The surface that the binder covered on its target, an acetyltransferase from Gammaproteobacteria, had two sides. On one, helices and a connecting loop presented aromatic and aliphatic side chains bordered by lysines and glutamates. On the other, strands and loops formed a more polar patch that included two neighbouring histidines.

Target sequence: MEISLLADHPDYAPRIAKWYFDEWAHIAPNITEEMVLEKVIEKSKNRDQIPLALVACLDGELVGVLELKFRENKNYPEYENWIGGVFTNPANRGQGVASQLLKKAKELAMDLGVQDLYLQCESFNTPLYLNRGFKALHQAQHHDVETTIMVWRAATQQSV

The starting design was a minibinder of 63 residues, which met this surface mainly through the first and third of its three helices.

Starting sequence: MEETEEEKKERLREEFIALLHDFLSDQLGNGDVDYSELEEGWNAVADDPDKIKRFYIFIQMLN

Co-folded model of the target and the binder:
């Protein structure tokens, strides 16, 4: 499995946009796939600063995506750097795609000087991130959605 | 004090419309957002709590 920058494979942006759009297409009638594509293209422009995206390929095929984002949840502006946009092609789930993306995301974040890397998920996804070195900070109630805010802290992993 | 079912529904409607308006204003310009389309968007999800939750997750992920 190869993990690389979306910036090295900008031709994957339309496929990622279709993945995101197909997941949500009937819920947001005024949001078009083209609008989603514009957001994904923004993450294809950077190699060494956030926002950016990582892509996973298996046997030359795109199988997953992960984004590093700035202030994904505007209710918590003190939480600056986030993992978001995590998606694995359904046909490839259970093959360690998300685990490999998360490992590379932490490595890249450290190379960029990021100390704290946040995410938010519904409770059913919490075990995925707990098993990969994230810890739960607190719950967030927003628009009747309960999510768990989680963090990975680079300093904690290397404490003396 | 707990909110009533109607108070909860109205709060969710206002929050949904505000989020959808903010997203579309970023994409189209503020003057191009049609309120009747925002209302139609809400009506498409209003009776399905799972769709409402998925919209909130999705719109945050797009930022």
């Amino acid at each position: 499995m190869e993990i690389s920058l979306l910036a090295d494979h900008p031709d994957y942006a339309p496929r990622i946009a279709k993945w995101y759009f197909d997941e949500w297409a009937h819920i947001a009638p005024n949001i078009t796939e083209e609008m989603v594509l514009e957001k994904v293209i923004e993450k294809s422009k950077n190699r060494d600063q956030i926002p950016l995206a990582l892509v996973a390929c298996l046997d030359g095929e795109l199988v997953g995506v992960l984004e590093l984002k700035f202030r994904e949840n505007k209710n918590y502006p003190e939480y600056e750097n986030w993992i978001g946009g995590v998606f694995t092609n359904p046909a490839n789930r259970g093959q360690g795609v998300a685990s490999q993306l998360l490992k590379k995301a932490k490595e890249l974040a450290m190379d960029l000087g990021v100390q704290d890397l946040y995410l938010q998920c519904e409770s059913f996804n919490t075990p995925l991130y707990l098993n990969r070195g994230f810890k739960a900070l607190h719950q967030a109630q927003h628009h009747d959605v309960e999510t768990t805010i989680m963090v990975w802290r680079a300093a904690t992993q290397q404490s003396v | 004090m707990e909110e009533t079912e109607e108070e909860k529904k109205e709060r969710l409607r206002e929050e949904f419309i505000a989020l959808l308006h903010d997203f579309l204003s970023d994409q189209l310009g503020n003057g191009d957002v049609d309120y009747s389309e925002l209302e139609e968007g809400w009506n498409a999800v209003a009776d399905d709590p799972d769709k409402i939750k998925r919209f909130y997750i999705f719109i945050q992920m797009l930022n």

All structures here were predicted, and each verdict on binding came from scoring the modelled interface, not from an experiment. Each mutant was made from the best design so far, called the template, and compared with it. Mutations always refer to the binder.

The first mutant, V45I/F55T, altered two residues facing the same target loop: V45 in helix 2 rested against the target's I27, and F55 in helix 3 against its A28. Predicted binding was essentially unchanged, and the template stayed. I45 had no consistent partner, and T55 only grazed target I27. Elsewhere, binder I57 and I59 gained contacts while L19 and Q27 lost theirs. Neither original side chain seemed essential, although these shifts may have offset a loss.

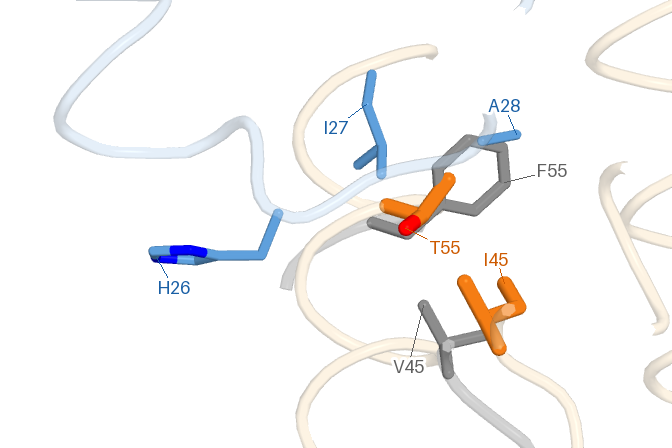
F55T and V45I beside target H26, I27 and A28, with old side chains in gray, new ones in orange and target residues in blue. Here and below, any dashes link polar atoms that lie close in one sampled model; some don't hold up in repeat predictions, and the text doesn't count them.

In F16L/Q27R/Q60Y, the first mutation fell on a helix 1 residue with no regular target contact. Q27, in the same helix, lay against target M35, while Q60 in helix 3 made a hydrogen bond to target Q120 and a backbone hydrogen bond to target K69. The mutant scored below the template and was dropped. It could not be placed reliably on the target, so its contacts were unknown. Arginine may have been repelled by the target's nearby K39, or tyrosine may have been too bulky for the polar site.

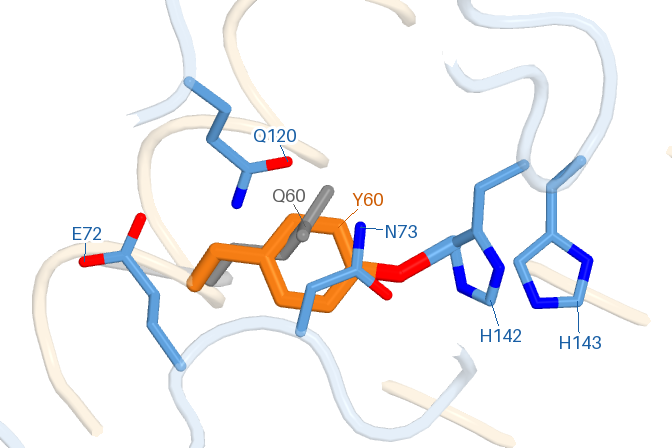
Q60Y among target E72, N73, Q120, H142 and H143.

L28Q put an amide in place of a helix 1 leucine that touched target M35. The mutant came out level in the prediction and was not kept. Q28 scarcely reached the methionine, binder F55 picked up target I31, and binder V45 and R54 lost their packing against target I27. The leucine's contact therefore appeared to contribute little.

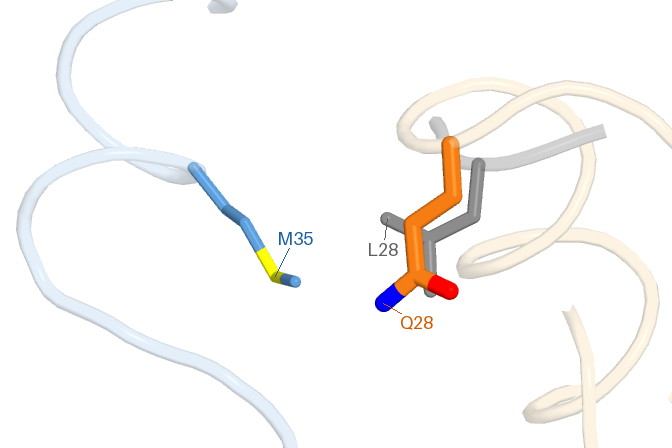
L28Q next to target M35.

F23Y/R54M/F55W changed residues in helices 1 and 3. F23 had covered the target's I31 and M35, and F55 its A28. R54 had lain along target W24 and I27 while hydrogen bonding to the backbone of target E23. The predicted effect was negative, and the template was retained. No dependable model of the complex emerged. Methionine cannot reproduce arginine's side-chain hydrogen bond, which offered one explanation, but crowding by tryptophan was also possible.

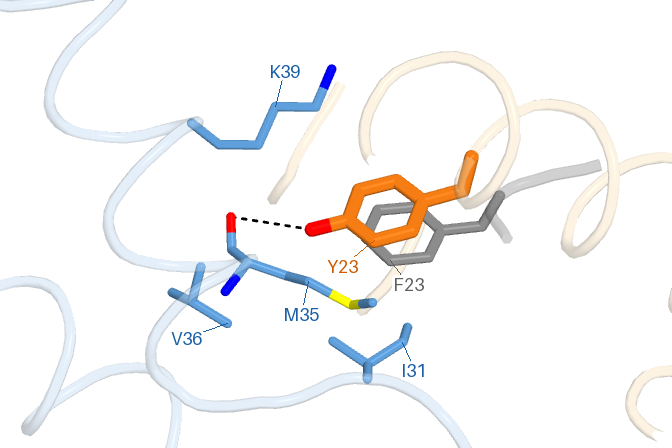
F23Y with target I31, M35, V36 and K39.

K8R/F23Y/Y56F combined the same mutation over target I31 and M35 with two conservative ones. K8 in helix 1 had formed a salt bridge with target D144, and Y56 in helix 3 had leaned on target H143 and V145. This mutant scored about the same as the template, which remained in place. R8 and F56 preserved the old contacts. Y23 kept its packing, reached target K39 and hydrogen bonded to the backbone of target M35. Binder Q60 gained contacts with target E72, but binder E3 approached the like charge of target D144. Tyrosine at 23 thus seemed tolerated, shifting suspicion for the previous result toward R54M or F55W.

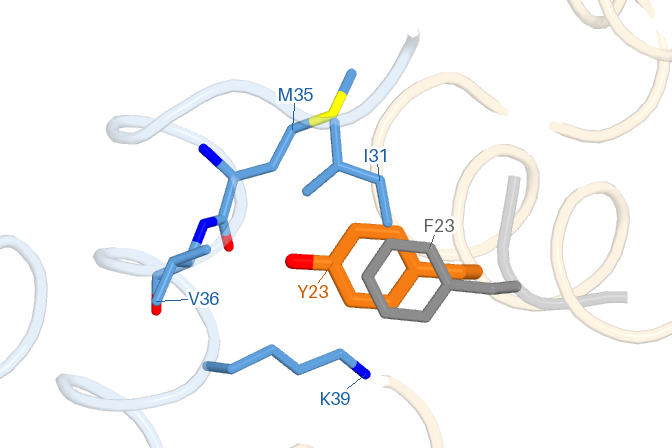
F23Y and the surrounding target residues I31, M35, V36 and K39.

Q27I/F55V/I59A replaced the glutamine on target M35, the phenylalanine on target A28 and a helix 3 isoleucine that just brushed target I31. Predicted binding was reduced, and the mutations were discarded. The binder's position was too uncertain for contacts to explain why. Isoleucine and valine branch close to the backbone and can fit awkwardly in helices, and shrinking both 55 and 59 might also have loosened the packing around helix 3.

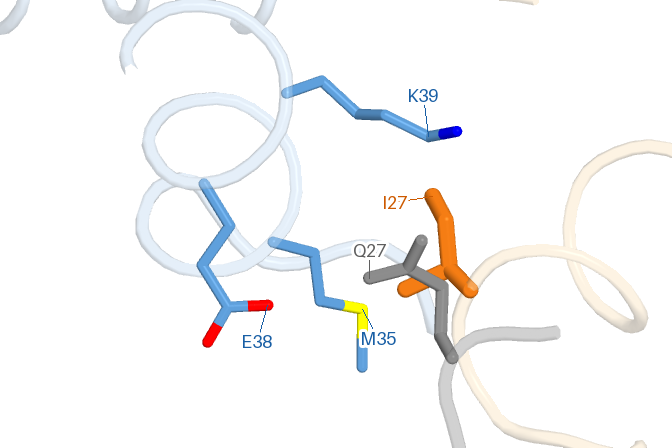
Q27I near target M35, E38 and K39.

N63M changed the C-terminal residue, which made only glancing contact with the target's K43, K69 and K74. The predicted effect was neutral, so the template stood. M63 merely skimmed target K69, suggesting that a hydrophobic side chain found little to bury itself against there.

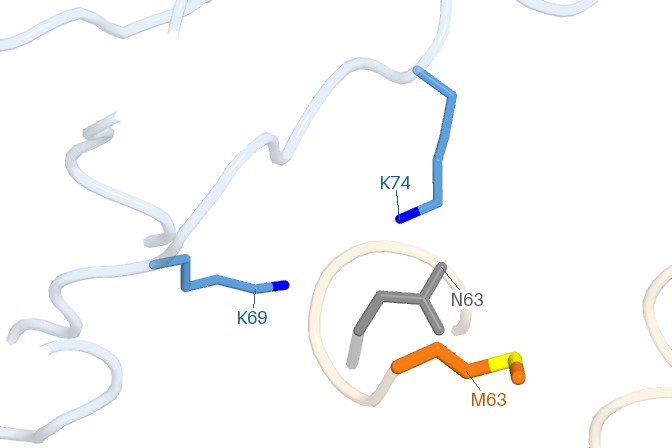
N63M beside target K69 and K74.

R54H/F58W/Q60G lay entirely in helix 3. R54 had engaged the target's E23, W24 and I27, F58 had nestled against its W24, I31 and V36, and Q60 had bonded to its K69 and Q120. The mutant came out behind in the prediction and was set aside. With no trustworthy arrangement of the two chains, several causes remained plausible. Histidine lacks arginine's reach, tryptophan might have overfilled the hydrophobic site, and glycine both removes a side chain and tends to destabilize a helix.

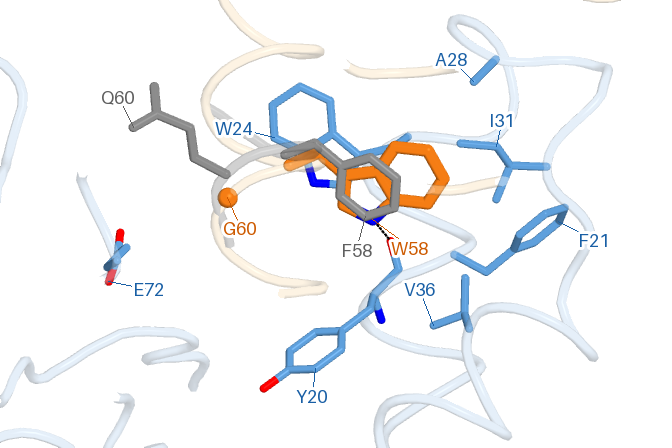
F58W and Q60G with target Y20, F21, W24, A28, I31, V36 and E72.

L19S/R54H/F58D repeated the histidine mutation, put serine in place of a helix 1 leucine touching target H143, and exchanged the phenylalanine on target W24, I31 and V36 for aspartate. It scored far below the template and was rejected. The complex could not be modelled with confidence. Burying a carboxylate among nonpolar groups is costly because it must shed its water, so F58D was the likeliest cause, though it was not tested alone.

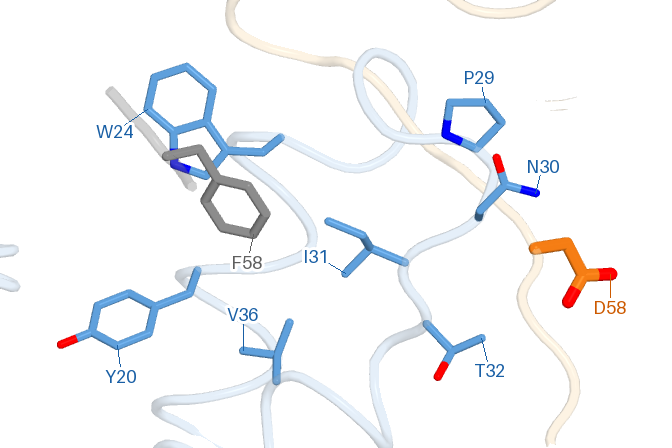
F58D, with the mutant laid onto the template's pose, among target Y20, W24, P29, N30, I31, T32 and V36.

Q27M changed only the helix 1 glutamine that rested on target M35. Predicted binding improved, and this mutant became the template. M27 retained that contact and extended to target E38 and K39. Even charged residues have nonpolar stems, and a flexible, unbranched methionine could probably lie along them. Arginine would have brought a charge and isoleucine a shorter, branched shape, which may have mattered in the earlier mutants carrying them.

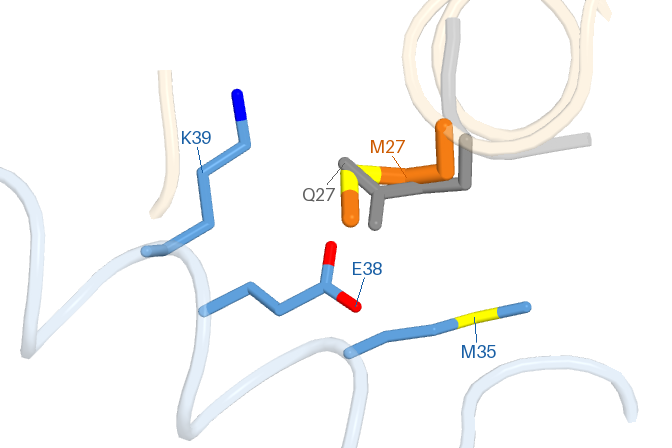
Q27M alongside target M35, E38 and K39.

D26K/I57N altered a helix 1 aspartate that formed a salt bridge with target K39, and a helix 3 isoleucine that, in this template, lightly touched target W24 and E122. The predicted effect was strongly negative, and neither mutation was kept. The prediction gave no reliable binding geometry. Lysine would have turned an attraction to target K39 into a repulsion, while asparagine, polar and a poor helix former, may have unsettled helix 3.

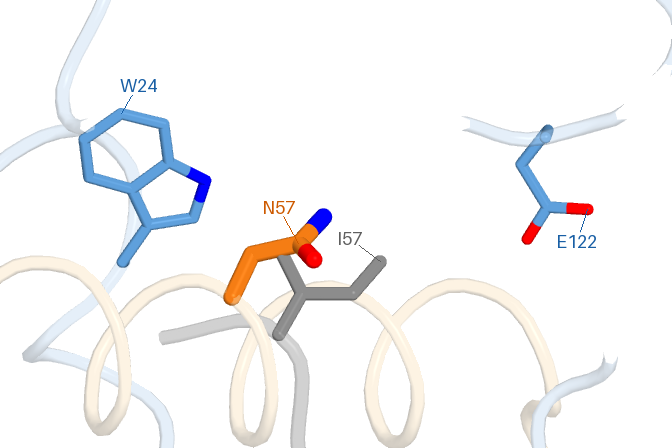
I57N near target W24 and E122.

F58L/Q60D revisited the phenylalanine on target W24, I31 and V36 and the glutamine bonded to target K69 and Q120. The pair came out ahead in the prediction and was carried forward. L58 sat against target W24, A25 and I31. D60 kept the backbone bond to target K69, hydrogen bonded to target H142 and H143, and packed against the first of these histidines, although it lay near the like charge of target E72. The backbone bond of binder M61 moved from target K69 to K43, and binder F55 left target A28. Leucine apparently supplied enough hydrophobic surface and the histidines seemed to suit a short acceptor, but the gain could not be assigned to either mutation.

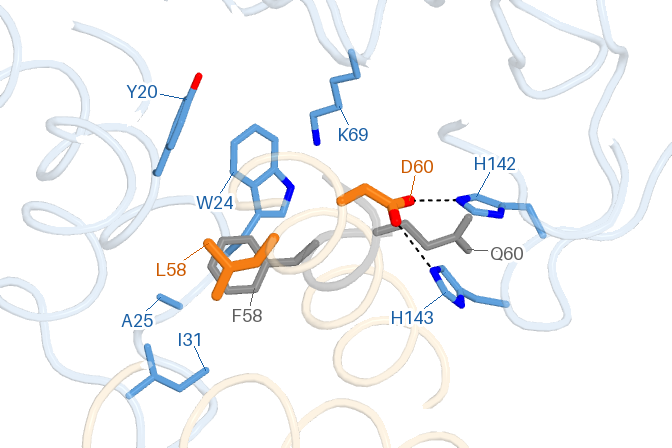
Q60D and F58L with target Y20, W24, A25, I31, K69, H142 and H143.

D26E/Y56F lengthened the acid that paired with target K39 near target E42, and removed the hydroxyl from the ring lying on target H143. The mutant scored above the template and replaced it. E26 had the same charged neighbours as before, while F56 touched target D144 as well as H143. Binder R11 traded a salt bridge with target D144 for a hydrogen bond to the backbone of target H143, which binder L12 now touched too. Packing was lost between binder A44 and target P29, and between binder D60 and target H142. The longer acid may have improved the salt bridge's geometry, especially as Y56F had earlier been part of a neutral mutant, but the contacts did not settle the matter.

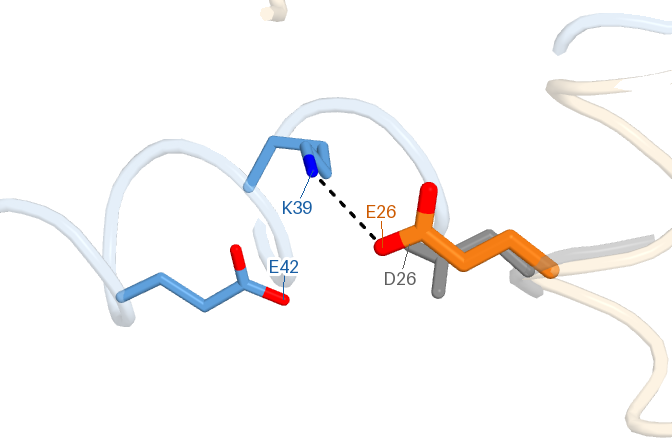
D26E beside target K39 and E42.

In E5P/I59M/M61L, neither E5 in helix 1 nor I59 in helix 3 had a persistent target contact. M61 had lain against the target's Y20, W24 and G85, with backbone hydrogen bonds in this template to both its K43 and K69. The predicted effect was positive, and all three mutations entered the template. P5 made no lasting contact, and M59 only grazed target I31. L61 kept the aromatic partners and backbone bonds but lost target G85, while binder D60 regained its packing on target H142. These small changes did not clearly account for the gain.

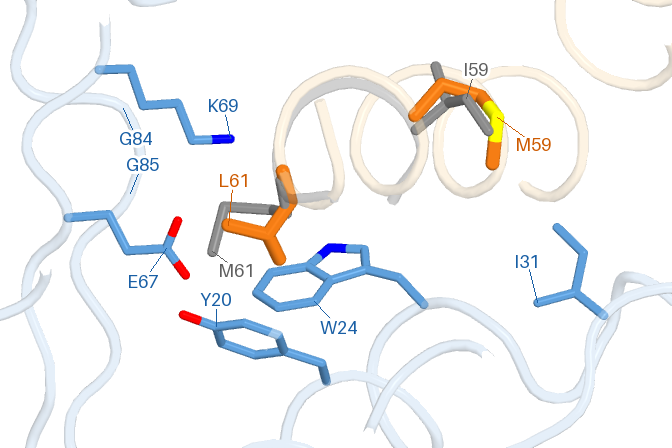
M61L and I59M with target Y20, W24, I31, E67, K69, G84 and G85.

K53G/L62A shortened two side chains in helix 3. K53 had formed a salt bridge with target E122 and touched target D144, and L62 had covered target V36 and K39. Predicted binding was greatly reduced, leaving the template as it was. G53 had no salt bridge and hardly reached target D144, while A62 retained only target K39. The lost charge pair, the lost hydrophobic contact and glycine's flexibility could each have contributed.

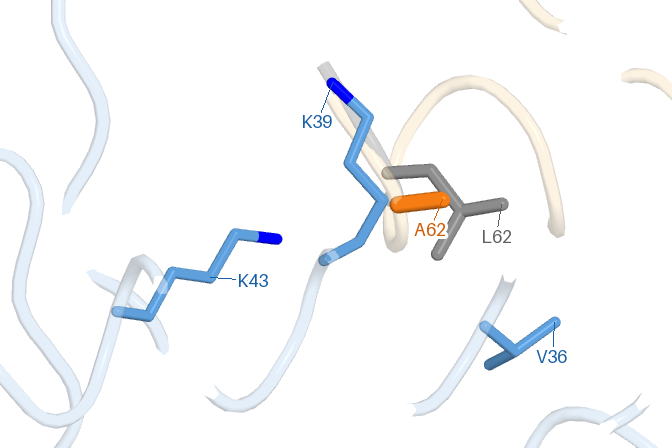
L62A near target V36, K39 and K43.

L24I/E26M/E37D changed a helix 1 leucine on target N30 and M35, the glutamate paired with target K39, and a helix 2 glutamate that brushed target N30. This mutant came out far behind in the prediction and was not adopted. I24 kept the same partners, and binder D37 and N63 gained backbone hydrogen bonds to target N30 and K43, respectively. M26, however, scarcely met target K39. Binder K8 and D60 also lost hydrogen bonds to target D144 and H143, respectively, and binder L28 left target M35. Loss of the salt bridge was a plausible cause, consistent with the D26K mutant, although neither case isolated position 26.

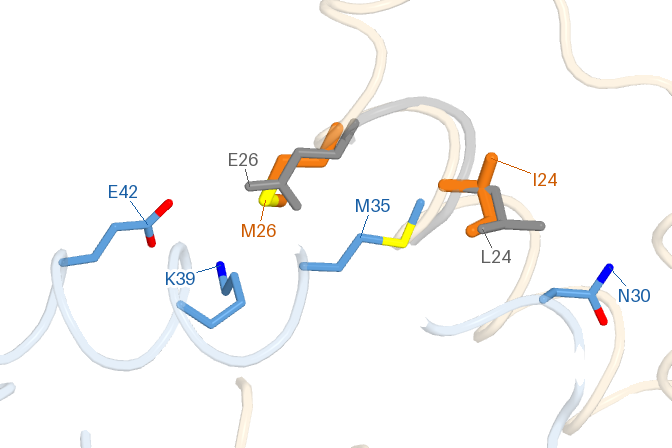
L24I and E26M with target N30, M35, K39 and E42.

The best design overall carried E5P/D26E/Q27M/Y56F/F58L/I59M/Q60D/M61L, and in the prediction it scored far above the starting design, with a confidently modelled interface.

Final sequence: MEETPEEKKERLREEFIALLHDFLSEMLGNGDVDYSELEEGWNAVADDPDKIKRFFILMDLLN

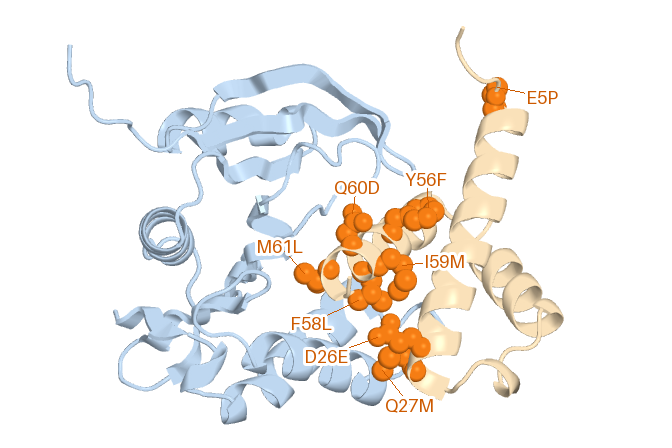
The whole final complex, with the target in pale blue, the binder in pale orange and side chains that differ from the start as orange spheres.

Against this target, the predictions favored a hydrophobic face over the helical side. Binder L20, F23, L24 and M27 covered the region around target I31 and M35, and methionine at 27 was the only improvement traced to a single mutation. In helix 3, binder I57, L58, L61 and L62 supplied medium-sized nonpolar side chains around target Y20, W24, I31 and V36. Binder positions 28, 45 and 63 appeared more forgiving.

Around that face, the predictions favored matched polar partners: an acid at 26 for target K39, lysine at 53 for target E122, and arginine at 54 for the backbone of target E23. The target's H142 to D144 loop was met by aspartate at 60 and an aromatic ring at 56, supported by binder K8, R11, L12 and E15. The changes to avoid, all inferred from mutants with several mutations, were removing or reversing the charge at 26, replacing R54, putting a polar residue at 57 or a charged or oversized one at 58, trimming L62, and introducing glycine into helix 3.